# A minibinder against D-dopachrome decarboxylase

A phenylalanine on a helix of D-dopachrome decarboxylase, the target, marks a site where a strand, a loop and a helix of the starting minibinder meet. Beside it runs a target β-strand whose backbone is available for pairing.

Target sequence: MPFVELDTNLPAGRVPAGLEKRLCAATAAILSKPEDRVNVTLRPGLAMAVNGSTDPCAQLIISSIGVVGTAEENRGHSARFFEFLTKEMGLGQDRVPSEAPRRVRE

Starting binder, 88 residues: SNWKLVLRLFPPFPSDGVEMEYIAKAFDKNGNILEEKSFISNKSIDHALRDLLSEFYSKFDVKDIKKVQLIGRDKKGRISIAIFERLN

Predicted starting complex, target first:
């Protein structure tokens, strides 16, 4: 049963509506599991400092409990989760390229 | 077995093709470092993690590795972190 936690210091208004449901669907597709067996928690607006920076960031934690898998089967999962998260959160896309860290303003 | 993947994204993060300096660590179940290395790569952290796991699993028994940590920095100081942990 997959457990998915998405933490971000982005304010709730900067997070796309329905993201938790789309993350359920994405997780089910990536892990080849029934969508109704995926558990998602989305926590926006957190006070976060990572490596001493409070710049906009996100942390995605996926725990697969009671599921047998090999390291080989799991290698591709990070790329697909990375693509989903960057697309949905607008992080690291071409329309927000940066030569310096961004500050949270909202 | 059970597993856990942690991705920490620090925007703006570099895409593929950006030169990254990576520091990679493999830990055993007791928290001892089995291997630590640094390297330069043009791969984004998600692709670099995939390759790193393949390398470490060819070098060590999978059961001996509890956690793999990868921290990347580009020339502009942008940081990416990826952690893969085997859960018992």

That phenylalanine is target F82, and binder L7, L9, F13, I45 and D46 gather around it. Binder strand 1 pairs with the target strand from A58 to S64, while binder helix 1 lies along target A71, R75 and F82.

Every structure and outcome here is a computed prediction, and none is a laboratory measurement. Each trial makes a substitution in the template, the best design so far, and is compared with it.

## Strand 5 and the face of helix 1

Trial 1 makes R78P in binder strand 5, where the arginine has no lasting contact with the target. The variant is inferior by the score. It has no reliably predicted pose, so contacts cannot explain the loss.

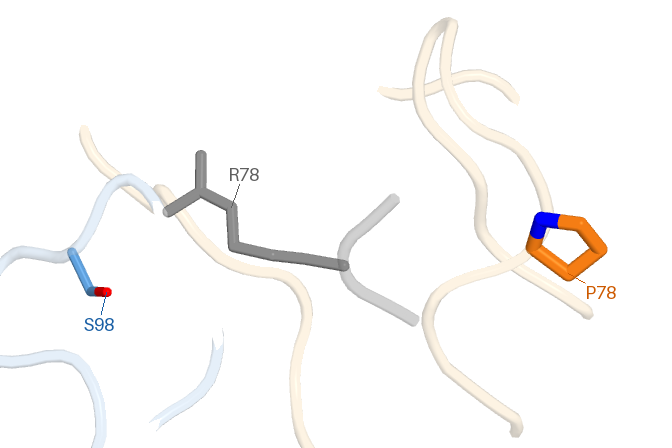
R78P is shown with the variant laid onto the earlier design's pose, the old side chain in gray, the new one in orange and target S98 in blue. These views use one predicted model apiece and draw its polar contacts as dashes; only those that persist from model to model count as bonds in the text.

Trial 2 tries R78K, exchanging the same unengaged arginine for another long, positive side chain. This is expected to reduce affinity, and the starting design remains the template. The placement is again uncertain. Since lysine and proline both fall short, the arginine may supply something beyond charge or an ordinary strand backbone, but the contacts do not show what.

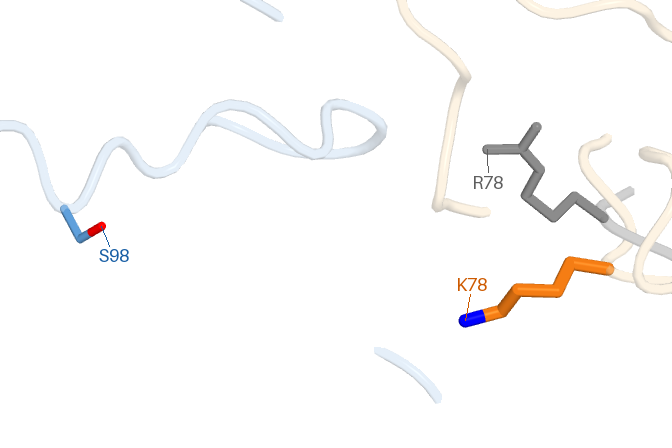
Binder substitution R78K is shown with target S98.

Trial 3 makes D46A in binder helix 1, where the aspartate lies against target F82. The result is far superior by the score and becomes the template. The pose shifts: A46 rests against target S78 and F82, and its backbone hydrogen-bonds to S78. Binder S1 gains hydrogen bonding to the backbone of target G69, binder R8 meets target V50, and binder R50 leaves target R75. A small, uncharged side chain probably lets the helix settle closely without the cost of stripping water from a carboxylate beside an aromatic ring.

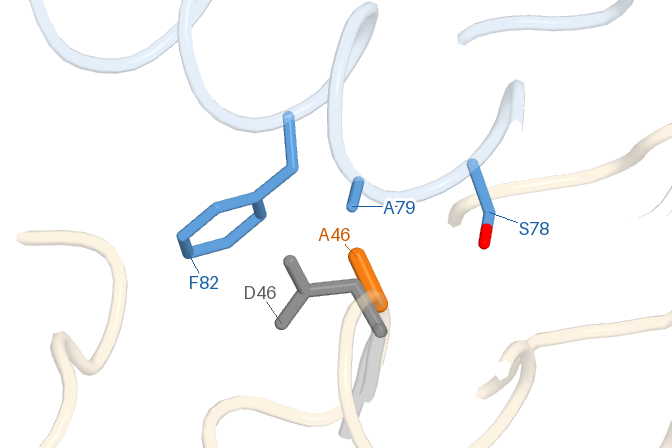
D46A appears with target S78, A79 and F82.

Trial 4 reverses a charge one helical turn along with R50D, at an arginine that now touches target G76. Predicted affinity is essentially unchanged, so the template keeps R50. The aspartate holds the G76 contact and hydrogen-bonds to target S78 and the backbone of A79, while binder W3 loses touch with target H77. These gains and losses may offset each other.

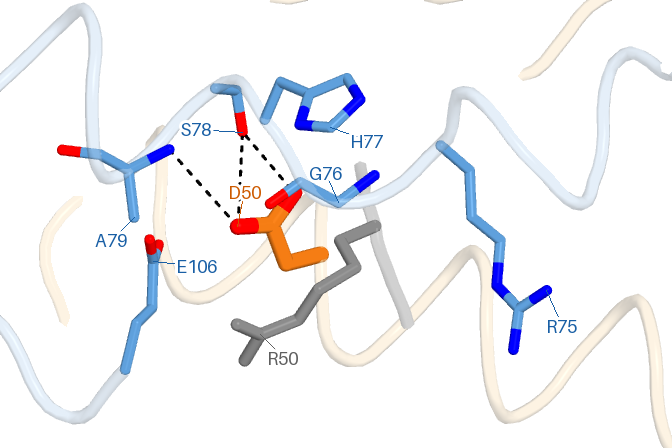
R50D is drawn with target R75 through A79 and E106.

## The paired strand

Trial 5 makes K4R in binder strand 1, where the lysine lies across target I61. The substitution is expected to enhance affinity and is carried forward with D46A. Arginine touches the same isoleucine, so the contacts do not explain the gain. Both side chains offer I61 a nonpolar stem, and the broader, flatter tip of arginine might cover it better.

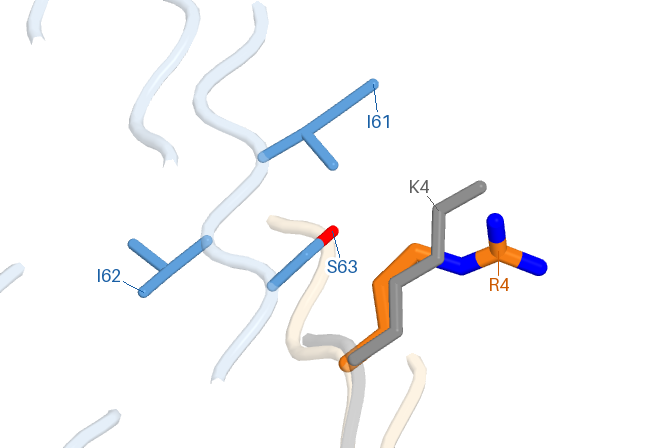
K4R is shown alongside target I61, I62 and S63.

Trial 6 tests W3R next door. The tryptophan contacts target L31, I62, S64, N74 and H77, and its backbone pairs with that of S64. By the score, the variant is far inferior to the template, and no dependable pose emerges. The indole ring spans the target's strand and helical region, and a flexible, charged arginine probably cannot fill that partly nonpolar space.

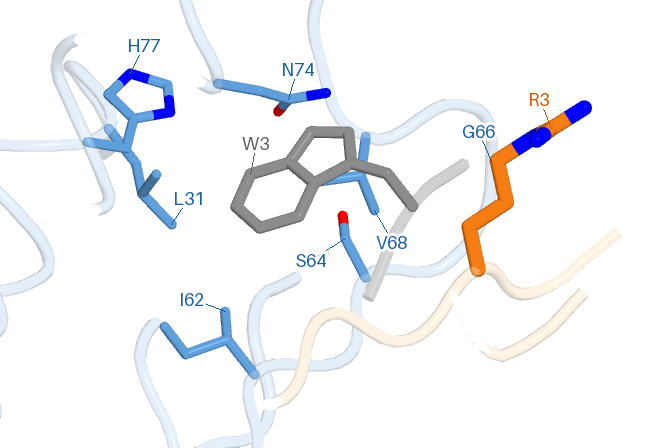
W3R appears among target residues including L31, I62, S64, N74 and H77.

Trial 7 makes L7V farther along strand 1, at a leucine that shares a backbone hydrogen bond with target L60. A large reduction in affinity is expected, and L7 stays. The variant cannot be placed with confidence. Valine generally suits β-strands and retains the same backbone groups, so the likely problem is side-chain fit: it is shorter than leucine and branches closer to the backbone.

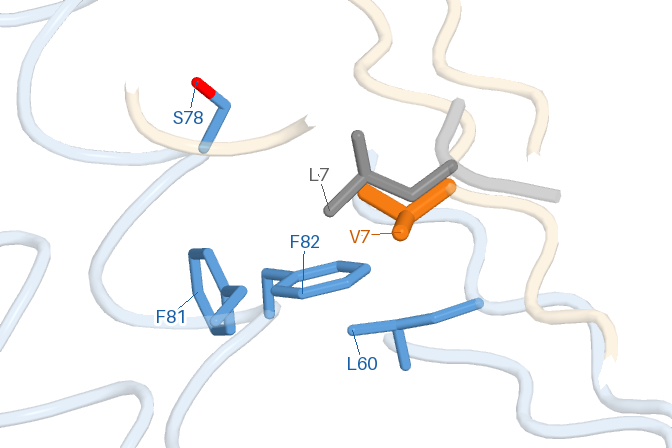
L7V is drawn with target L60, S78, F81 and F82.

## The polar patch beside helix 1

Trial 8 applies R50D to the template that now carries K4R+D46A, where binder R50 still touches target G76. This time the variant is superior by the score, and it becomes the template. D50 keeps the G76 contact and hydrogen-bonds to the target S78 side chain and to the backbone of both S78 and A79. Binder S1 gains a hydrogen bond to the backbone of target A71, and binder Y57 moves from A71 to target R75.

Target S78 and A79 lie in the first turn of a helix, where free backbone NH groups suit a carboxylate, so D50 probably acts as a cap. The same substitution is neutral in trial 4, which lacks the bond to the S78 backbone. Its benefit may depend on fine geometry, though the contacts do not show how K4R would influence that.

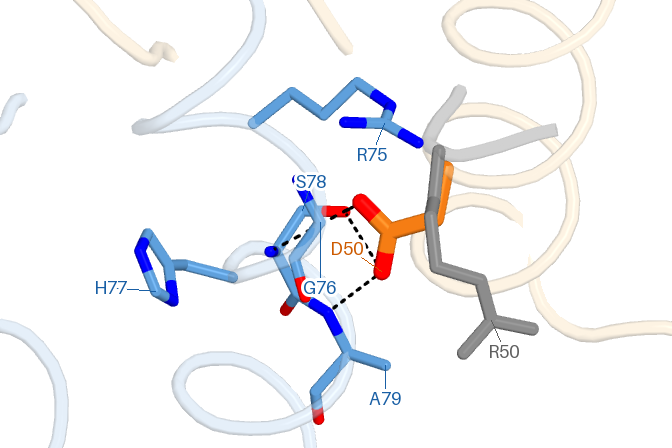
R50D is shown with target R75, G76, H77, S78 and A79.

Trial 9 makes S54D on the next turn of binder helix 1, where the serine hydrogen-bonds to target R75. The variant is about level with the template by the score and is not kept. D54 forms a salt bridge with R75. It replaces an existing polar contact, and the cost of partly dehydrating the charges may cancel the added attraction.

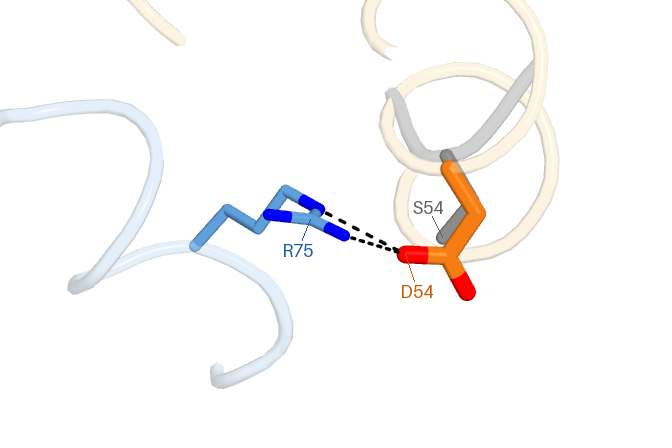
S54D appears beside target R75.

Trial 10 tests D50L, replacing the aspartate that touches target G76 and hydrogen-bonds to S78 and A79. This is expected to reduce affinity greatly, so D50 stays. The leucine leans on target R75 and makes none of those hydrogen bonds. Binder L7 gains contact with target F81, but binder F13 loses target A58 and F82, and binder R86 loses target A71. Removing the polar anchor at the start of the target helix probably disturbs the wider interface.

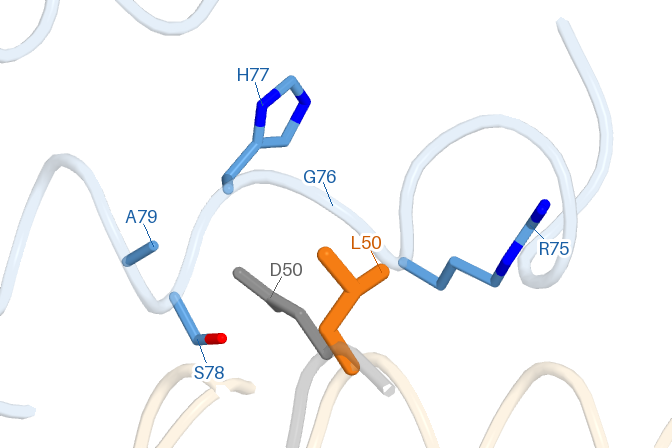
D50L is drawn with the target stretch from R75 to A79.

## The surface around target F82

Trial 11 makes L7K in strand 1. In this template the leucine both pairs with the backbone of target L60 and rests against that residue. The lysine variant is far inferior by the score, and its position on the target is unresolved. A charge is probably costly in these nonpolar surroundings. Together with L7V, this suggests that the position needs both the reach and the hydrophobicity of leucine.

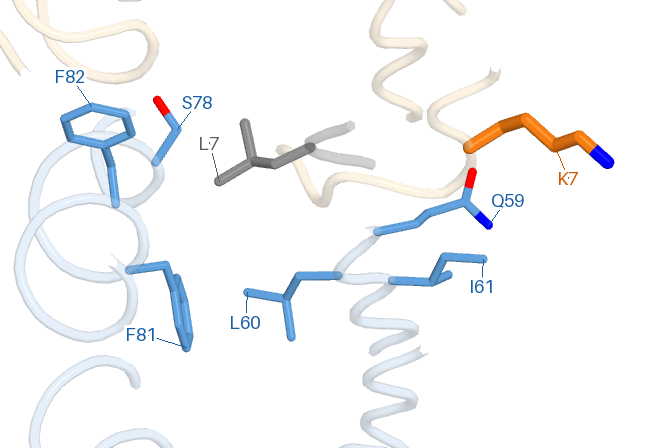
L7K, laid onto the earlier design's pose, is shown with target Q59, L60, I61, S78, F81 and F82.

Trial 12 makes F13K in the binder loop after strand 1, where the phenylalanine nestles among target A58, F82, L85, T86 and M89. Affinity is expected to fall, and the template keeps F13. The lysine only grazes target D94, although binder P12 picks up target L91. That contact apparently does not make up for withdrawing an aromatic ring from a largely hydrophobic patch.

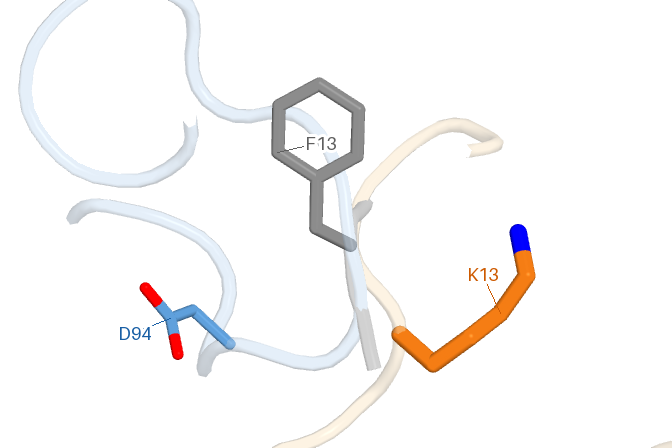
F13K is shown with target D94, the old binder being laid onto the new pose.

Trial 13 tests A46Y in helix 1, where the alanine touches target S78 and F82 and bonds to S78 through its backbone. The score marks this variant as far inferior. Tyrosine retains those contacts and adds target A79, while binder L7 reaches target S78 and binder V62 reaches target A71. However, binder S1 loses its hydrogen bonds to target G69 and A71. The bulky ring probably changes how the binder is seated, so extra contacts need not mean a better fit.

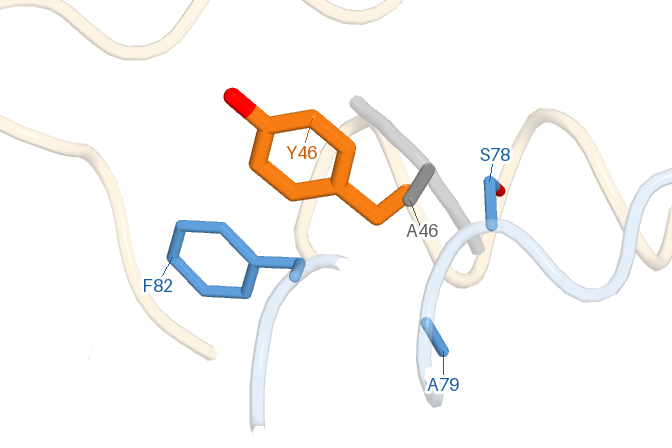
A46Y appears with target S78, A79 and F82.

## The ends of strand 1 and the start of helix 1

Trial 14 makes N2G just before strand 1, where the asparagine touches target I65 and hydrogen-bonds to the backbone of G66. No appreciable change in affinity is expected, and N2 is retained. Glycine merely brushes target S64. Binder S1 loses its backbone pairing with target G69 and its bond to A71, binder Y57 loses target E72, and binder F84 gains target N74. The asparagine's own contacts therefore appear dispensable.

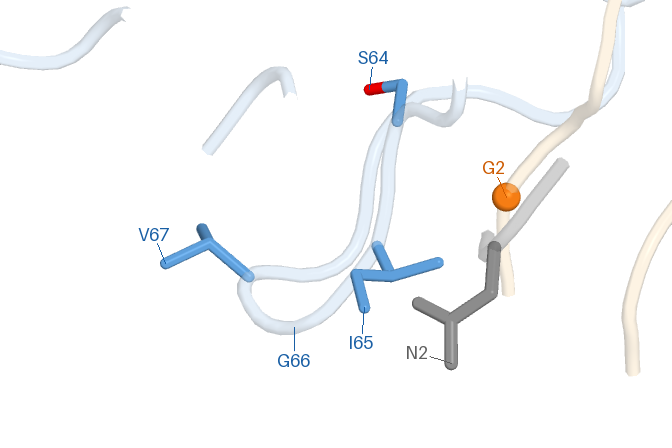
N2G is drawn with target S64, I65, G66 and V67.

Trial 15 makes P11Y just beyond the other end of strand 1, where the proline sits against target P56 and C57. The variant is superior by the score and becomes the template. Y11 stays against P56 and forms a backbone-to-backbone hydrogen bond with it, while binder F13 loses target T86. Proline has no backbone NH to donate, so replacing it probably lets the strand pairing run farther. The trial does not separate this effect from that of the tyrosine ring.

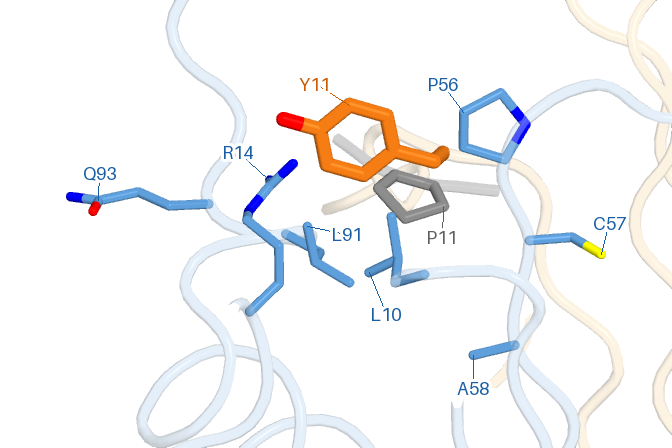
P11Y is shown among target residues including R14, P56, C57, A58 and L91.

Trial 16 tests F10P at the end of strand 1, where the phenylalanine now makes only glancing contact with target P56 and C57. The two designs are comparable by the score, so the template stands. Proline skims the same residues, and binder Y11 gains contact with C57. The ring at position 10 seems to add little to this interface.

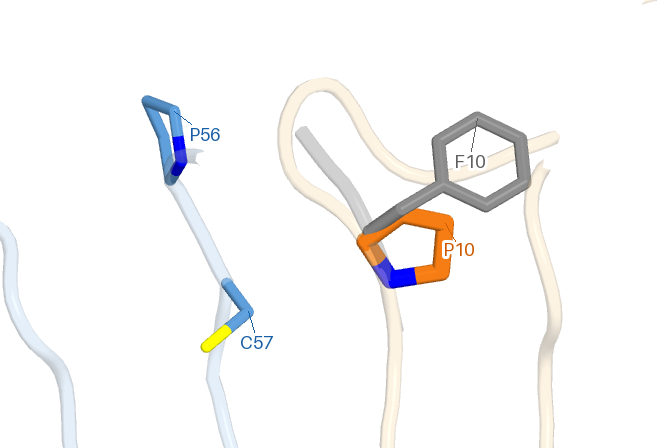
F10P appears with target P56 and C57.

Trial 17 makes S44L in the binder loop leading into helix 1, where the serine touches target F82. Expected affinity stays about the same, and the substitution is not kept. Leucine also lies against F82, as does binder P14. Binder S1 meets target T70, and binder Y11 hydrogen-bonds to target R14. These additions may be too peripheral to matter.

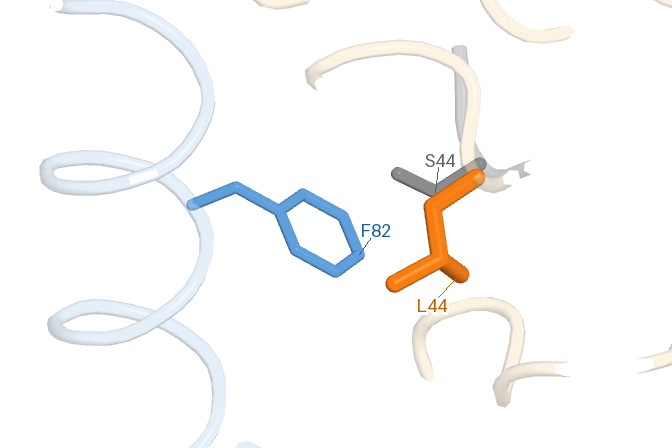
S44L is drawn beside target F82.

Trial 18 tests A46I, at the alanine that contacts target S78 and F82 and makes a backbone hydrogen bond to S78. The substitution is expected to reduce affinity sharply. Isoleucine touches target S78, A79 and F82, but the backbone hydrogen bond is gone. Binder S44 loses F82, binder H47 loses A79, and binder D50 loses its bond to the S78 backbone. As with tyrosine, the likely cause is too much bulk where the two helices approach closely.

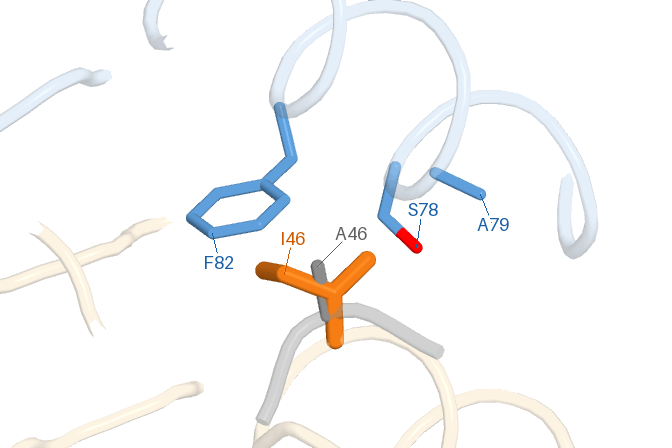
A46I is shown with target S78, A79 and F82.

## The whole interface

The best design overall is the template from trial 15, carrying K4R+P11Y+D46A+R50D. It is far superior to the starting binder by the score, and its interface is predicted with confidence.

Final binder: SNWRLVLRLFYPFPSDGVEMEYIAKAFDKNGNILEEKSFISNKSIAHALDDLLSEFYSKFDVKDIKKVQLIGRDKKGRISIAIFERLN

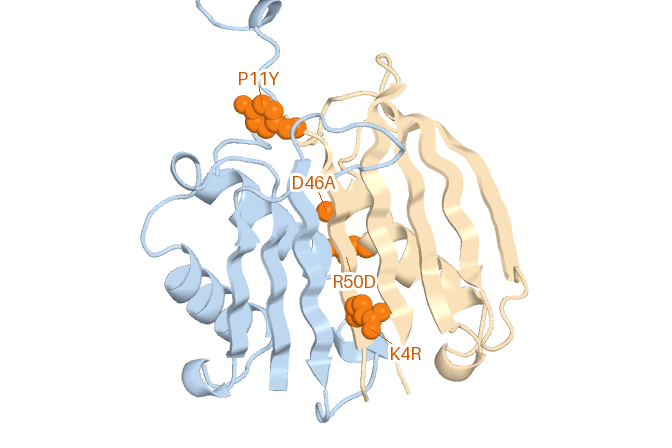
The whole final complex shows the target in pale blue and the binder in pale orange, with side chains that differ from the start as orange spheres.

The predictions favor a binder that extends the target's sheet, with binder positions 3, 5, 7, 9 and 11 bonding backbone to backbone with target S64, I62, L60, A58 and P56. Along this stretch they prefer tryptophan at 3, leucine at 7 and arginine over lysine at 4. In the following loop they favor tyrosine over proline at 11, probably for its backbone NH, and phenylalanine at 13 against target A58, F82 and L85.

On binder helix 1, they favor a small alanine at 46 against target S78 and F82. With R4 present, they also favor an aspartate at 50 that hydrogen-bonds to the start of the target helix. Binder positions 2, 10, 44 and 54 tolerate the substitutions tried without gaining from them.

The predictions argue against positive charges in place of binder W3, L7 or F13, a shorter side chain at 7, bulk or an aspartate at 46, and a nonpolar replacement for D50. They also disfavor proline or lysine in place of binder R78, even though that arginine has no lasting contact with the target.